Interviewer: How does a nanobody grip a largely helical surface where greasy side chains lie among charged ones? The target is a DUF3303 domain-containing protein from the Asgard group, and the sequence may cover just one domain.

Target: MKLFYKVNPDDYKICMDQIRDKYGMHEEVDEARTILMLDDDSQIERVMGTFDPNLDDFAHVRINLNDESLKDFFDSVLGEPYKVK

Starting nanobody: EVQLVESGGGLVQPGGSLRLSCAASGFSVEYWGVAWFRQAPGKEREGVSGIYSFLGITYYADSVKGRFTISSDNAKNTVYLQMNSLRPEDTAVYYCARVHLKDLFRGLSDGADYWGKGTLVTVSS

Predicted starting complex, target first:
């Protein structure tokens, strides 16, 4: 399952921090992109946040989710997804 | 469908205690934030307390800190508000509501996305 969120810039950092901290994810930051990954990806393959306040009006968060039961959690953190694949 | 059903309201003397219950259906109280709001006659609705069980986060308004305790029983999909040392100014209709994570970090000032019908708490001699 792939989840796509638009996130209010004011909420972006706290949302990403809470997701990272909950699962103890590895964080990789490259320019305006933040990638959160687990060593054991049985639940969550990765979370990718993209936000450049000089270029973007919104932050974007994409989640490659292996355990679809976690969609409720991500919706509660990030809001309603604008696309689900 | 999402439903929240409050119970446990009533009449209590100052200094007394009540426990409110919020039975939720259509979503998991483990994964979603659940909060209590209250509205006194002639006043705006205000946030009281909230819990985000999956993240281990609780929130309390300054006016209730040390007197009220929020908890969840995820197996029963139910959230509780234990209200101790009740005061006449705690008199209000209490509402259970589903909230997003950001609402807890913002002190519940932005409201909620789904509401129960409320339960009346009256604190009077």

Designer: It has to cover nonpolar residues such as the target's Ile14, Phe73 and Val77 while accommodating Asp11, Lys22, Asp72 and Asp75. Every structure and outcome here is computed, and none comes from an experiment. Numbering runs sequentially along each chain, without an antibody scheme. Each round mutates the parent sequence, meaning the best design so far, and is compared with it.

Interviewer: What does p.Trp32Thr do in CDR1?

Designer: It is predicted to impair binding severely. In the parent sequence, binder Trp32 rests against the target's Asp75 and Ser76, whereas the variant has no reliable pose. Threonine probably cannot cover the same surface as the broad indole ring. Tryptophan stays.

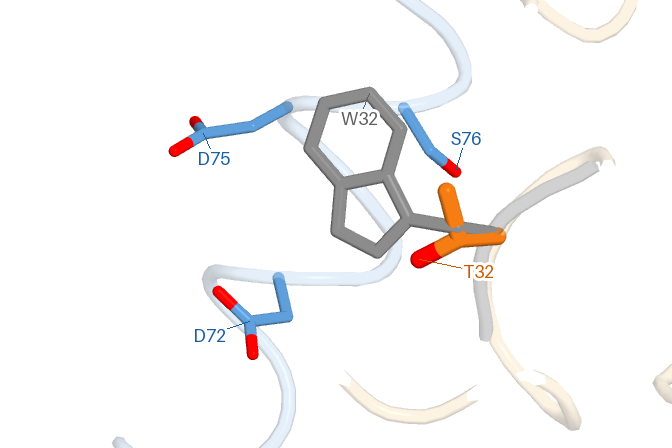
The site of p.Trp32Thr near target Asp72, Asp75 and Ser76, overlaid on the parent's pose, with the old side chain gray, the new one orange and target residues blue. Each close-up shows one of several predicted models, with close polar atoms joined by dashes; the text counts only contacts that most of the models share.

Interviewer: And p.Tyr52Phe + p.Lys102Arg?

Designer: The pair is superior by the score, and both mutations carry forward. In CDR2, Tyr52 lay against target Phe73 and Ser76, hydrogen-bonding to the serine. Phe52 gives up that bond and touches Ser76 and Val77. In CDR3, Arg102 meets target Asp11 as lysine did. A less polar ring may suit the valine, but neither mutation can be credited separately.

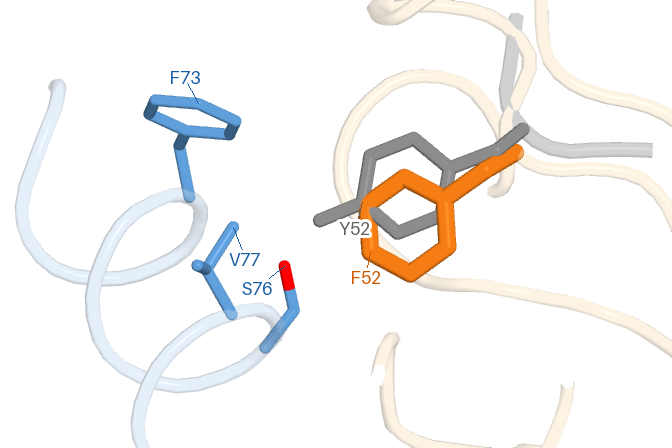
The p.Tyr52Phe mutation with target Phe73, Ser76 and Val77.

Interviewer: What about p.Phe54Ala + p.Arg106Tyr?

Designer: This is expected to be a much weaker binder, and it is dropped. Binder Phe54 fitted against target Lys22, Tyr23 and Phe73, while Arg106 in CDR3 formed a salt bridge with Asp11. With both the ring and the charge removed, no dependable pose emerges. Either loss could be responsible.

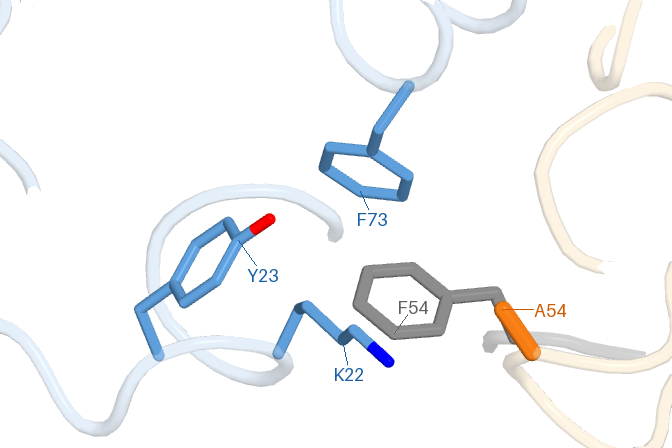
The p.Phe54Ala mutation with target Lys22, Tyr23 and Phe73.

Interviewer: How does p.Phe54His + p.Leu55Ser fare?

Designer: It is computed to be highly unfavorable, with no convincing placement on the target. These CDR2 neighbors both covered the target's Lys22 and Phe73. Smaller, polar replacements plausibly match the lysine's hydrocarbon stem and the phenyl ring poorly. The parent sequence stands.

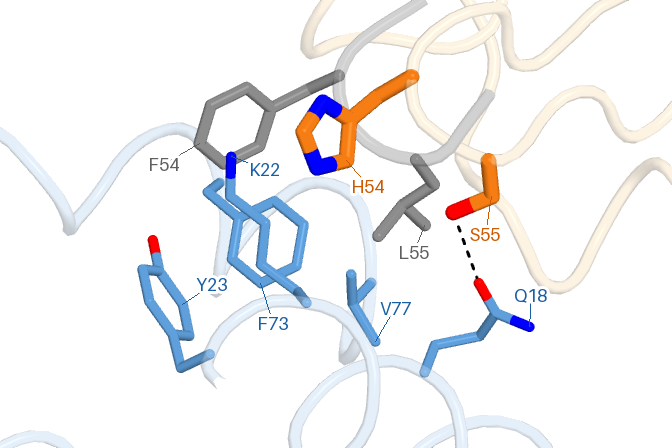
The p.Phe54His + p.Leu55Ser mutations with target Gln18, Lys22, Tyr23, Phe73 and Val77.

Interviewer: What happens with p.Leu101Pro in CDR3?

Designer: It is far inferior by the score, so leucine remains. Binder Leu101 nestled against target Gln18 and Val77 and shared a backbone-to-backbone hydrogen bond with Ser76. Proline lacks both leucine's reach and a backbone NH, and it constrains the loop. Any of these might explain why the pose becomes uncertain.

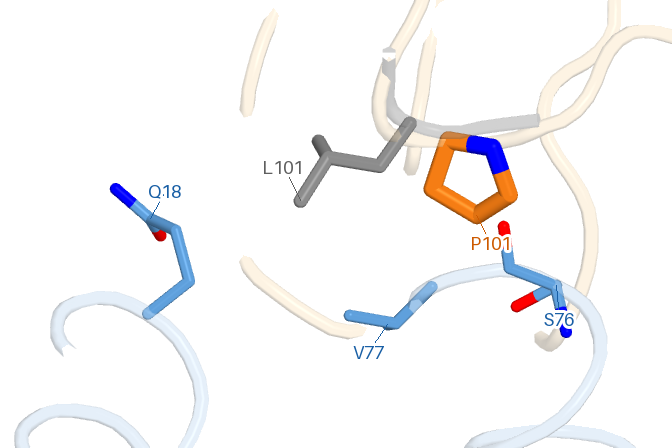
The site of p.Leu101Pro near target Gln18, Ser76 and Val77, overlaid on the parent's pose.

Interviewer: Next is p.Tyr31Met + p.Phe52Ile.

Designer: Binding is predicted to be greatly impaired, and neither is kept. Binder Tyr31 in CDR1 leaned on target Asp72 and Phe73, with its backbone hydrogen-bonded to Ser76, and Phe52 touched Ser76 and Val77. The replacements are nonpolar, yet the complex is unresolved, perhaps because a flat ring matters at one or both positions.

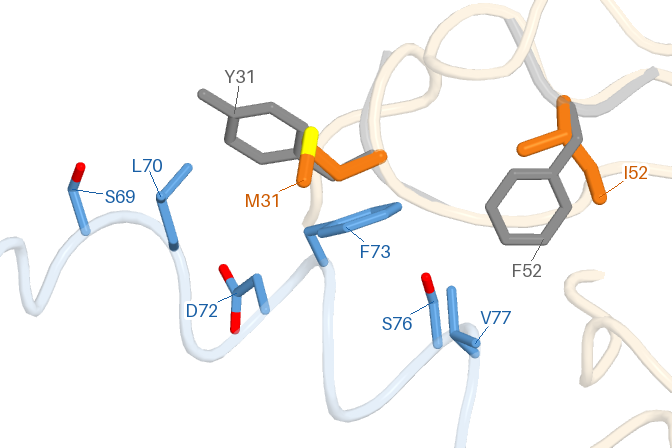
The p.Tyr31Met + p.Phe52Ile mutations, overlaid on the parent's pose, with target Ser69, Leu70, Asp72, Phe73, Ser76 and Val77.

Interviewer: And p.Leu55Ala + p.Leu101Met?

Designer: A far weaker binder is expected, so both leucines stay. Alanine shortens the side chain that reached target Lys22 and Phe73, and methionine puts a flexible, unbranched chain where leucine met Gln18 and Val77. No trustworthy pose results, which suggests that nonpolar character needs the appropriate size or shape too.

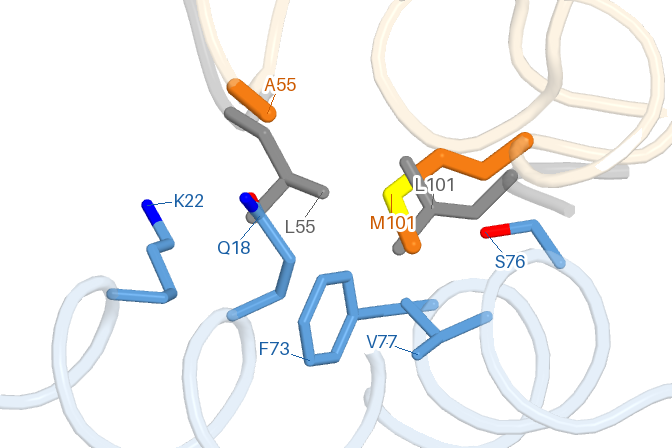
The p.Leu55Ala + p.Leu101Met mutations with target Gln18, Lys22, Phe73, Ser76 and Val77.

Interviewer: What does p.Trp32His give?

Designer: The change is computed to be strongly unfavorable and is discarded. Histidine offers a ring where tryptophan met target Asp75 and Ser76, but the binder cannot be placed with confidence. Taken with threonine, this points to a need for the larger indole surface.

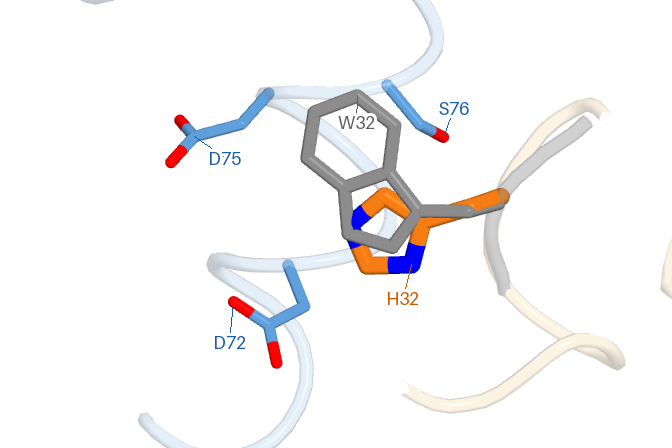
The site of p.Trp32His near target Asp72, Asp75 and Ser76, overlaid on the parent's pose.

Interviewer: How about p.Tyr31Phe + p.Ile57Arg?

Designer: By the score it is markedly inferior, and the parent sequence is retained. Binder position 31 loses its hydroxyl while keeping the ring that met target Asp72 and Phe73. Ile57 in CDR2 only grazed target Gln18 and now becomes long and charged. The pose is unreliable, and the old contacts do not reveal why.

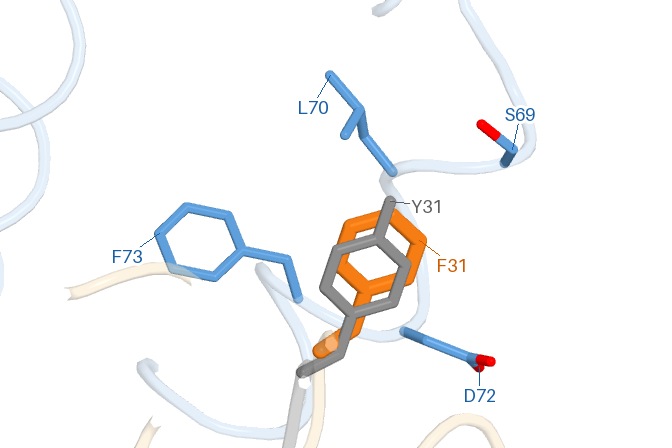
The p.Tyr31Phe mutation with target Ser69, Leu70, Asp72 and Phe73.

Interviewer: What comes of p.His100Gly + p.Leu101His?

Designer: The pair is predicted to impair binding heavily and is set aside. In CDR3, His100 touched target Ser76, and Leu101 covered Gln18 and Val77. Glycine may loosen the loop, and histidine brings polarity to the valine. Without a credible pose, both remain conjectures.

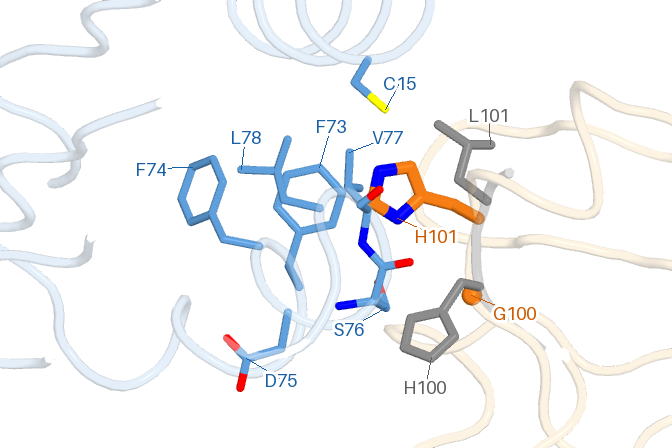
The p.His100Gly + p.Leu101His mutations, overlaid on the parent's pose, with target Cys15 and Phe73 through Leu78.

Interviewer: And p.Phe54Tyr?

Designer: It is expected to be a much weaker binder, so phenylalanine stays. Tyr54 keeps the backbone hydrogen bond to target Lys22 and still lies against Lys22 and Phe73. Its packing on Tyr23 gives way to a hydrogen bond, and binder Phe52 loses touch with target Val77. This pocket may prefer a purely nonpolar ring, although the contacts hardly account for so large a drop.

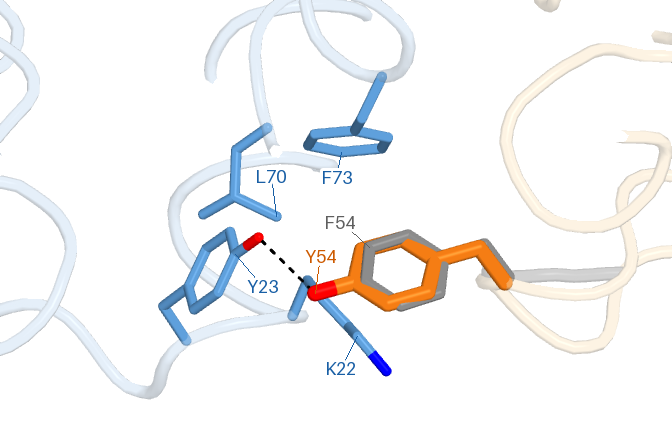
The p.Phe54Tyr mutation with target Lys22, Tyr23, Leu70 and Phe73.

Interviewer: What about p.Phe54Leu + p.Arg106Leu?

Designer: That is computed to be very unfavorable and goes no further. Leucine keeps binder position 54 nonpolar but offers no ring to target Tyr23 and Phe73, and at 106 it cannot form the salt bridge with Asp11. No clear pose is found, and the two effects cannot be separated.

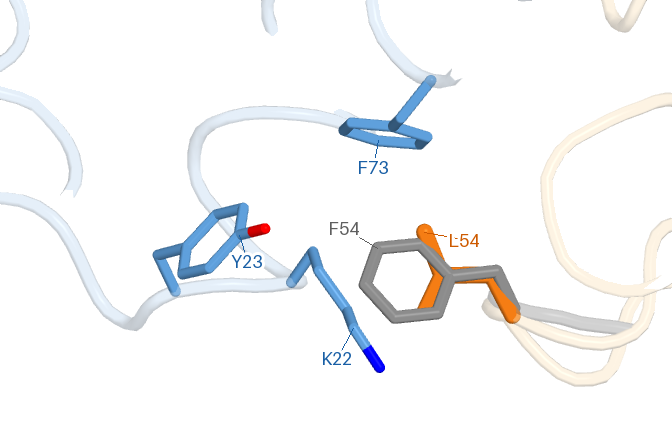
The site of p.Phe54Leu near target Lys22, Tyr23 and Phe73, overlaid on the parent's pose.

Interviewer: Then p.Tyr31Asp + p.Phe54Leu?

Designer: It is greatly inferior by the score and is not adopted. The binder keeps Arg106 this time but still lacks a well-defined pose. Both rings that met target Phe73 are gone, and Asp31 would put a negative charge near target Asp72, where repulsion is plausible.

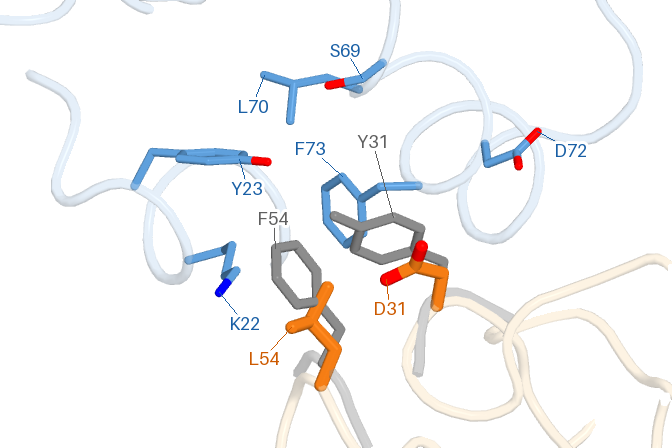
The p.Tyr31Asp + p.Phe54Leu mutations with target Lys22, Tyr23, Ser69, Leu70, Asp72 and Phe73.

Interviewer: How does p.Val29Ser + p.Phe105Leu do?

Designer: It is predicted to improve binding and becomes the parent sequence. Position 29 in CDR1 makes no lasting target contact as either residue. In CDR3, Phe105 touched target Ile14 and Gln18, and Leu105 keeps only Ile14. The contacts do not explain the gain, which could come from either mutation. Binder Phe52 again loses target Val77, so that contact appears dispensable.

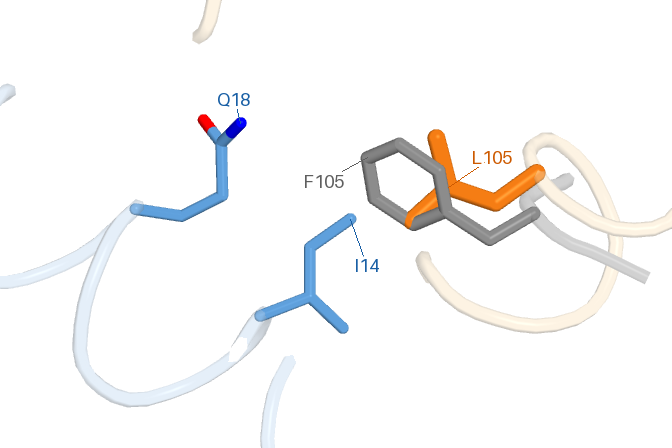
The p.Phe105Leu mutation with target Ile14 and Gln18.

Interviewer: What does p.His100Tyr do?

Designer: It is expected to be a stronger binder, and it is carried forward. Binder His100 rested only on target Ser76, while Tyr100 also reaches Asp75 and Gly79. The longer aromatic side chain probably helps by covering the end of that helix and the adjoining loop.

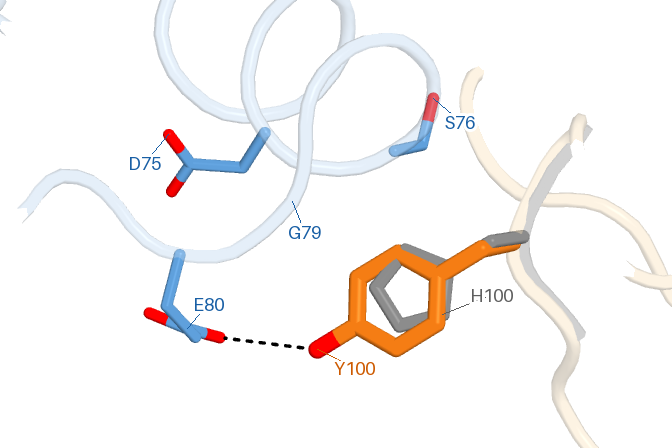
The p.His100Tyr mutation with target Asp75, Ser76, Gly79 and Glu80.

Interviewer: And p.Tyr31Trp + p.Phe52Gly?

Designer: Together they are computed to be sharply unfavorable, so neither stays. In the current parent sequence, Tyr31 touches target Leu70, Asp72 and Phe73, and Phe52 lies against Phe73 and Ser76. Tryptophan might crowd its site, and glycine might leave a cavity. The variant's pose is too uncertain to tell.

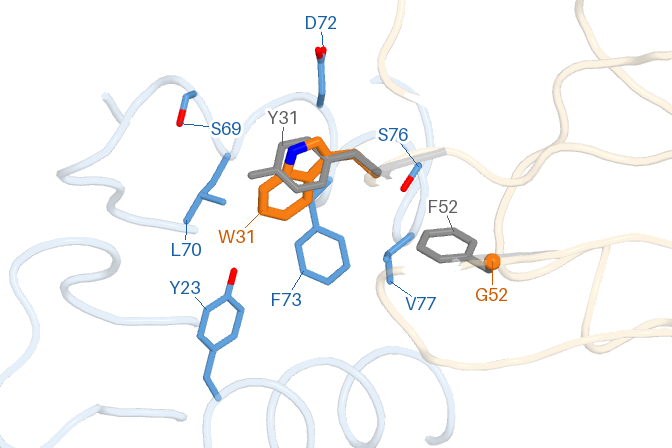
The p.Tyr31Trp + p.Phe52Gly mutations, overlaid on the parent's pose, with nearby target residues including Leu70, Asp72, Phe73 and Ser76.

Interviewer: What about p.Tyr31Leu + p.Leu101Arg?

Designer: The prediction is badly impaired binding, with no settled pose, and the parent sequence is unchanged. Leucine removes the binder's ring from beside target Leu70, Asp72 and Phe73. Arginine brings charge where Leu101 covered Gln18 and Val77. Either could spoil the fit.

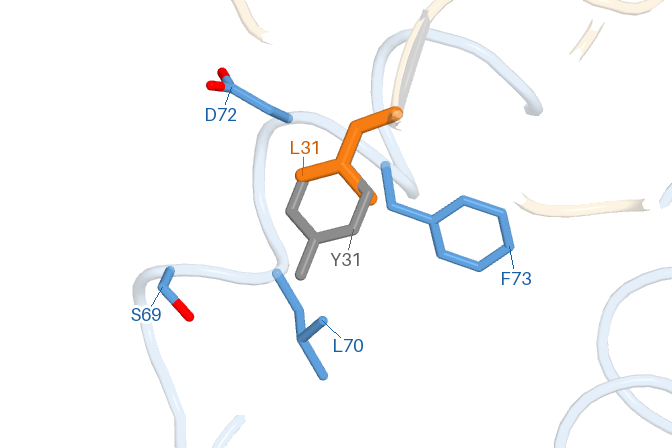
The site of p.Tyr31Leu near target Ser69, Leu70, Asp72 and Phe73, overlaid on the parent's pose.

Interviewer: Which design comes out best overall?

Designer: The one carrying p.Val29Ser + p.Tyr52Phe + p.His100Tyr + p.Lys102Arg + p.Phe105Leu. It is far superior to the starting nanobody by the score, and its interface is predicted with confidence.

Final nanobody: EVQLVESGGGLVQPGGSLRLSCAASGFSSEYWGVAWFRQAPGKEREGVSGIFSFLGITYYADSVKGRFTISSDNAKNTVYLQMNSLRPEDTAVYYCARVYLRDLLRGLSDGADYWGKGTLVTVSS

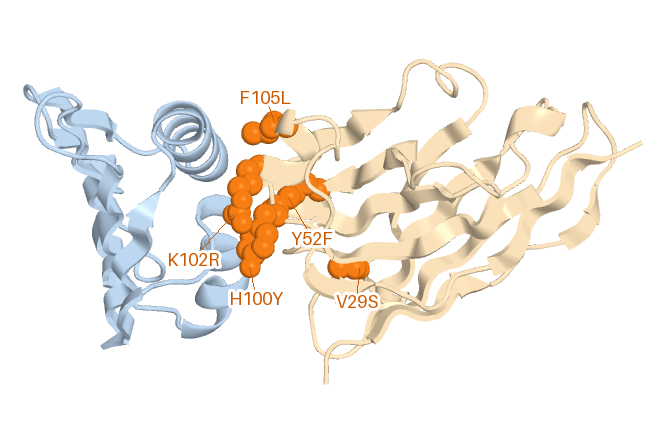
The final complex, with the target pale blue, the binder pale orange and side chains that differ from the start as orange spheres.

Interviewer: So what does this target want from a binder?

Designer: The predictions favor aromatic and leucine side chains around the target helix bearing Phe73 and Ser76. Single mutations give the clearest evidence: the binder does best with tryptophan at 32 over target Asp75 and Ser76, phenylalanine at 54 against Lys22, Tyr23 and Phe73, and tyrosine at 100 reaching Gly79. Leucine at 101, beside Gln18 and Val77, is strongly preferred to proline.

The favored design also places Tyr31, Phe52 and Leu55 around target Phe73, Leu105 on Ile14, and Arg106 in a salt bridge with Asp11, though these positions change only in paired mutations. The backbones of binder residues 31 and 101 hydrogen-bond to target Ser76, and that of 54 to Lys22.

The predictions argue against shrinking Trp32, adding a hydroxyl to Phe54 or putting proline at 101. Less directly, they discourage stripping the rings from 31 and 52, introducing polarity at 55 or 101, and removing the charge at 106.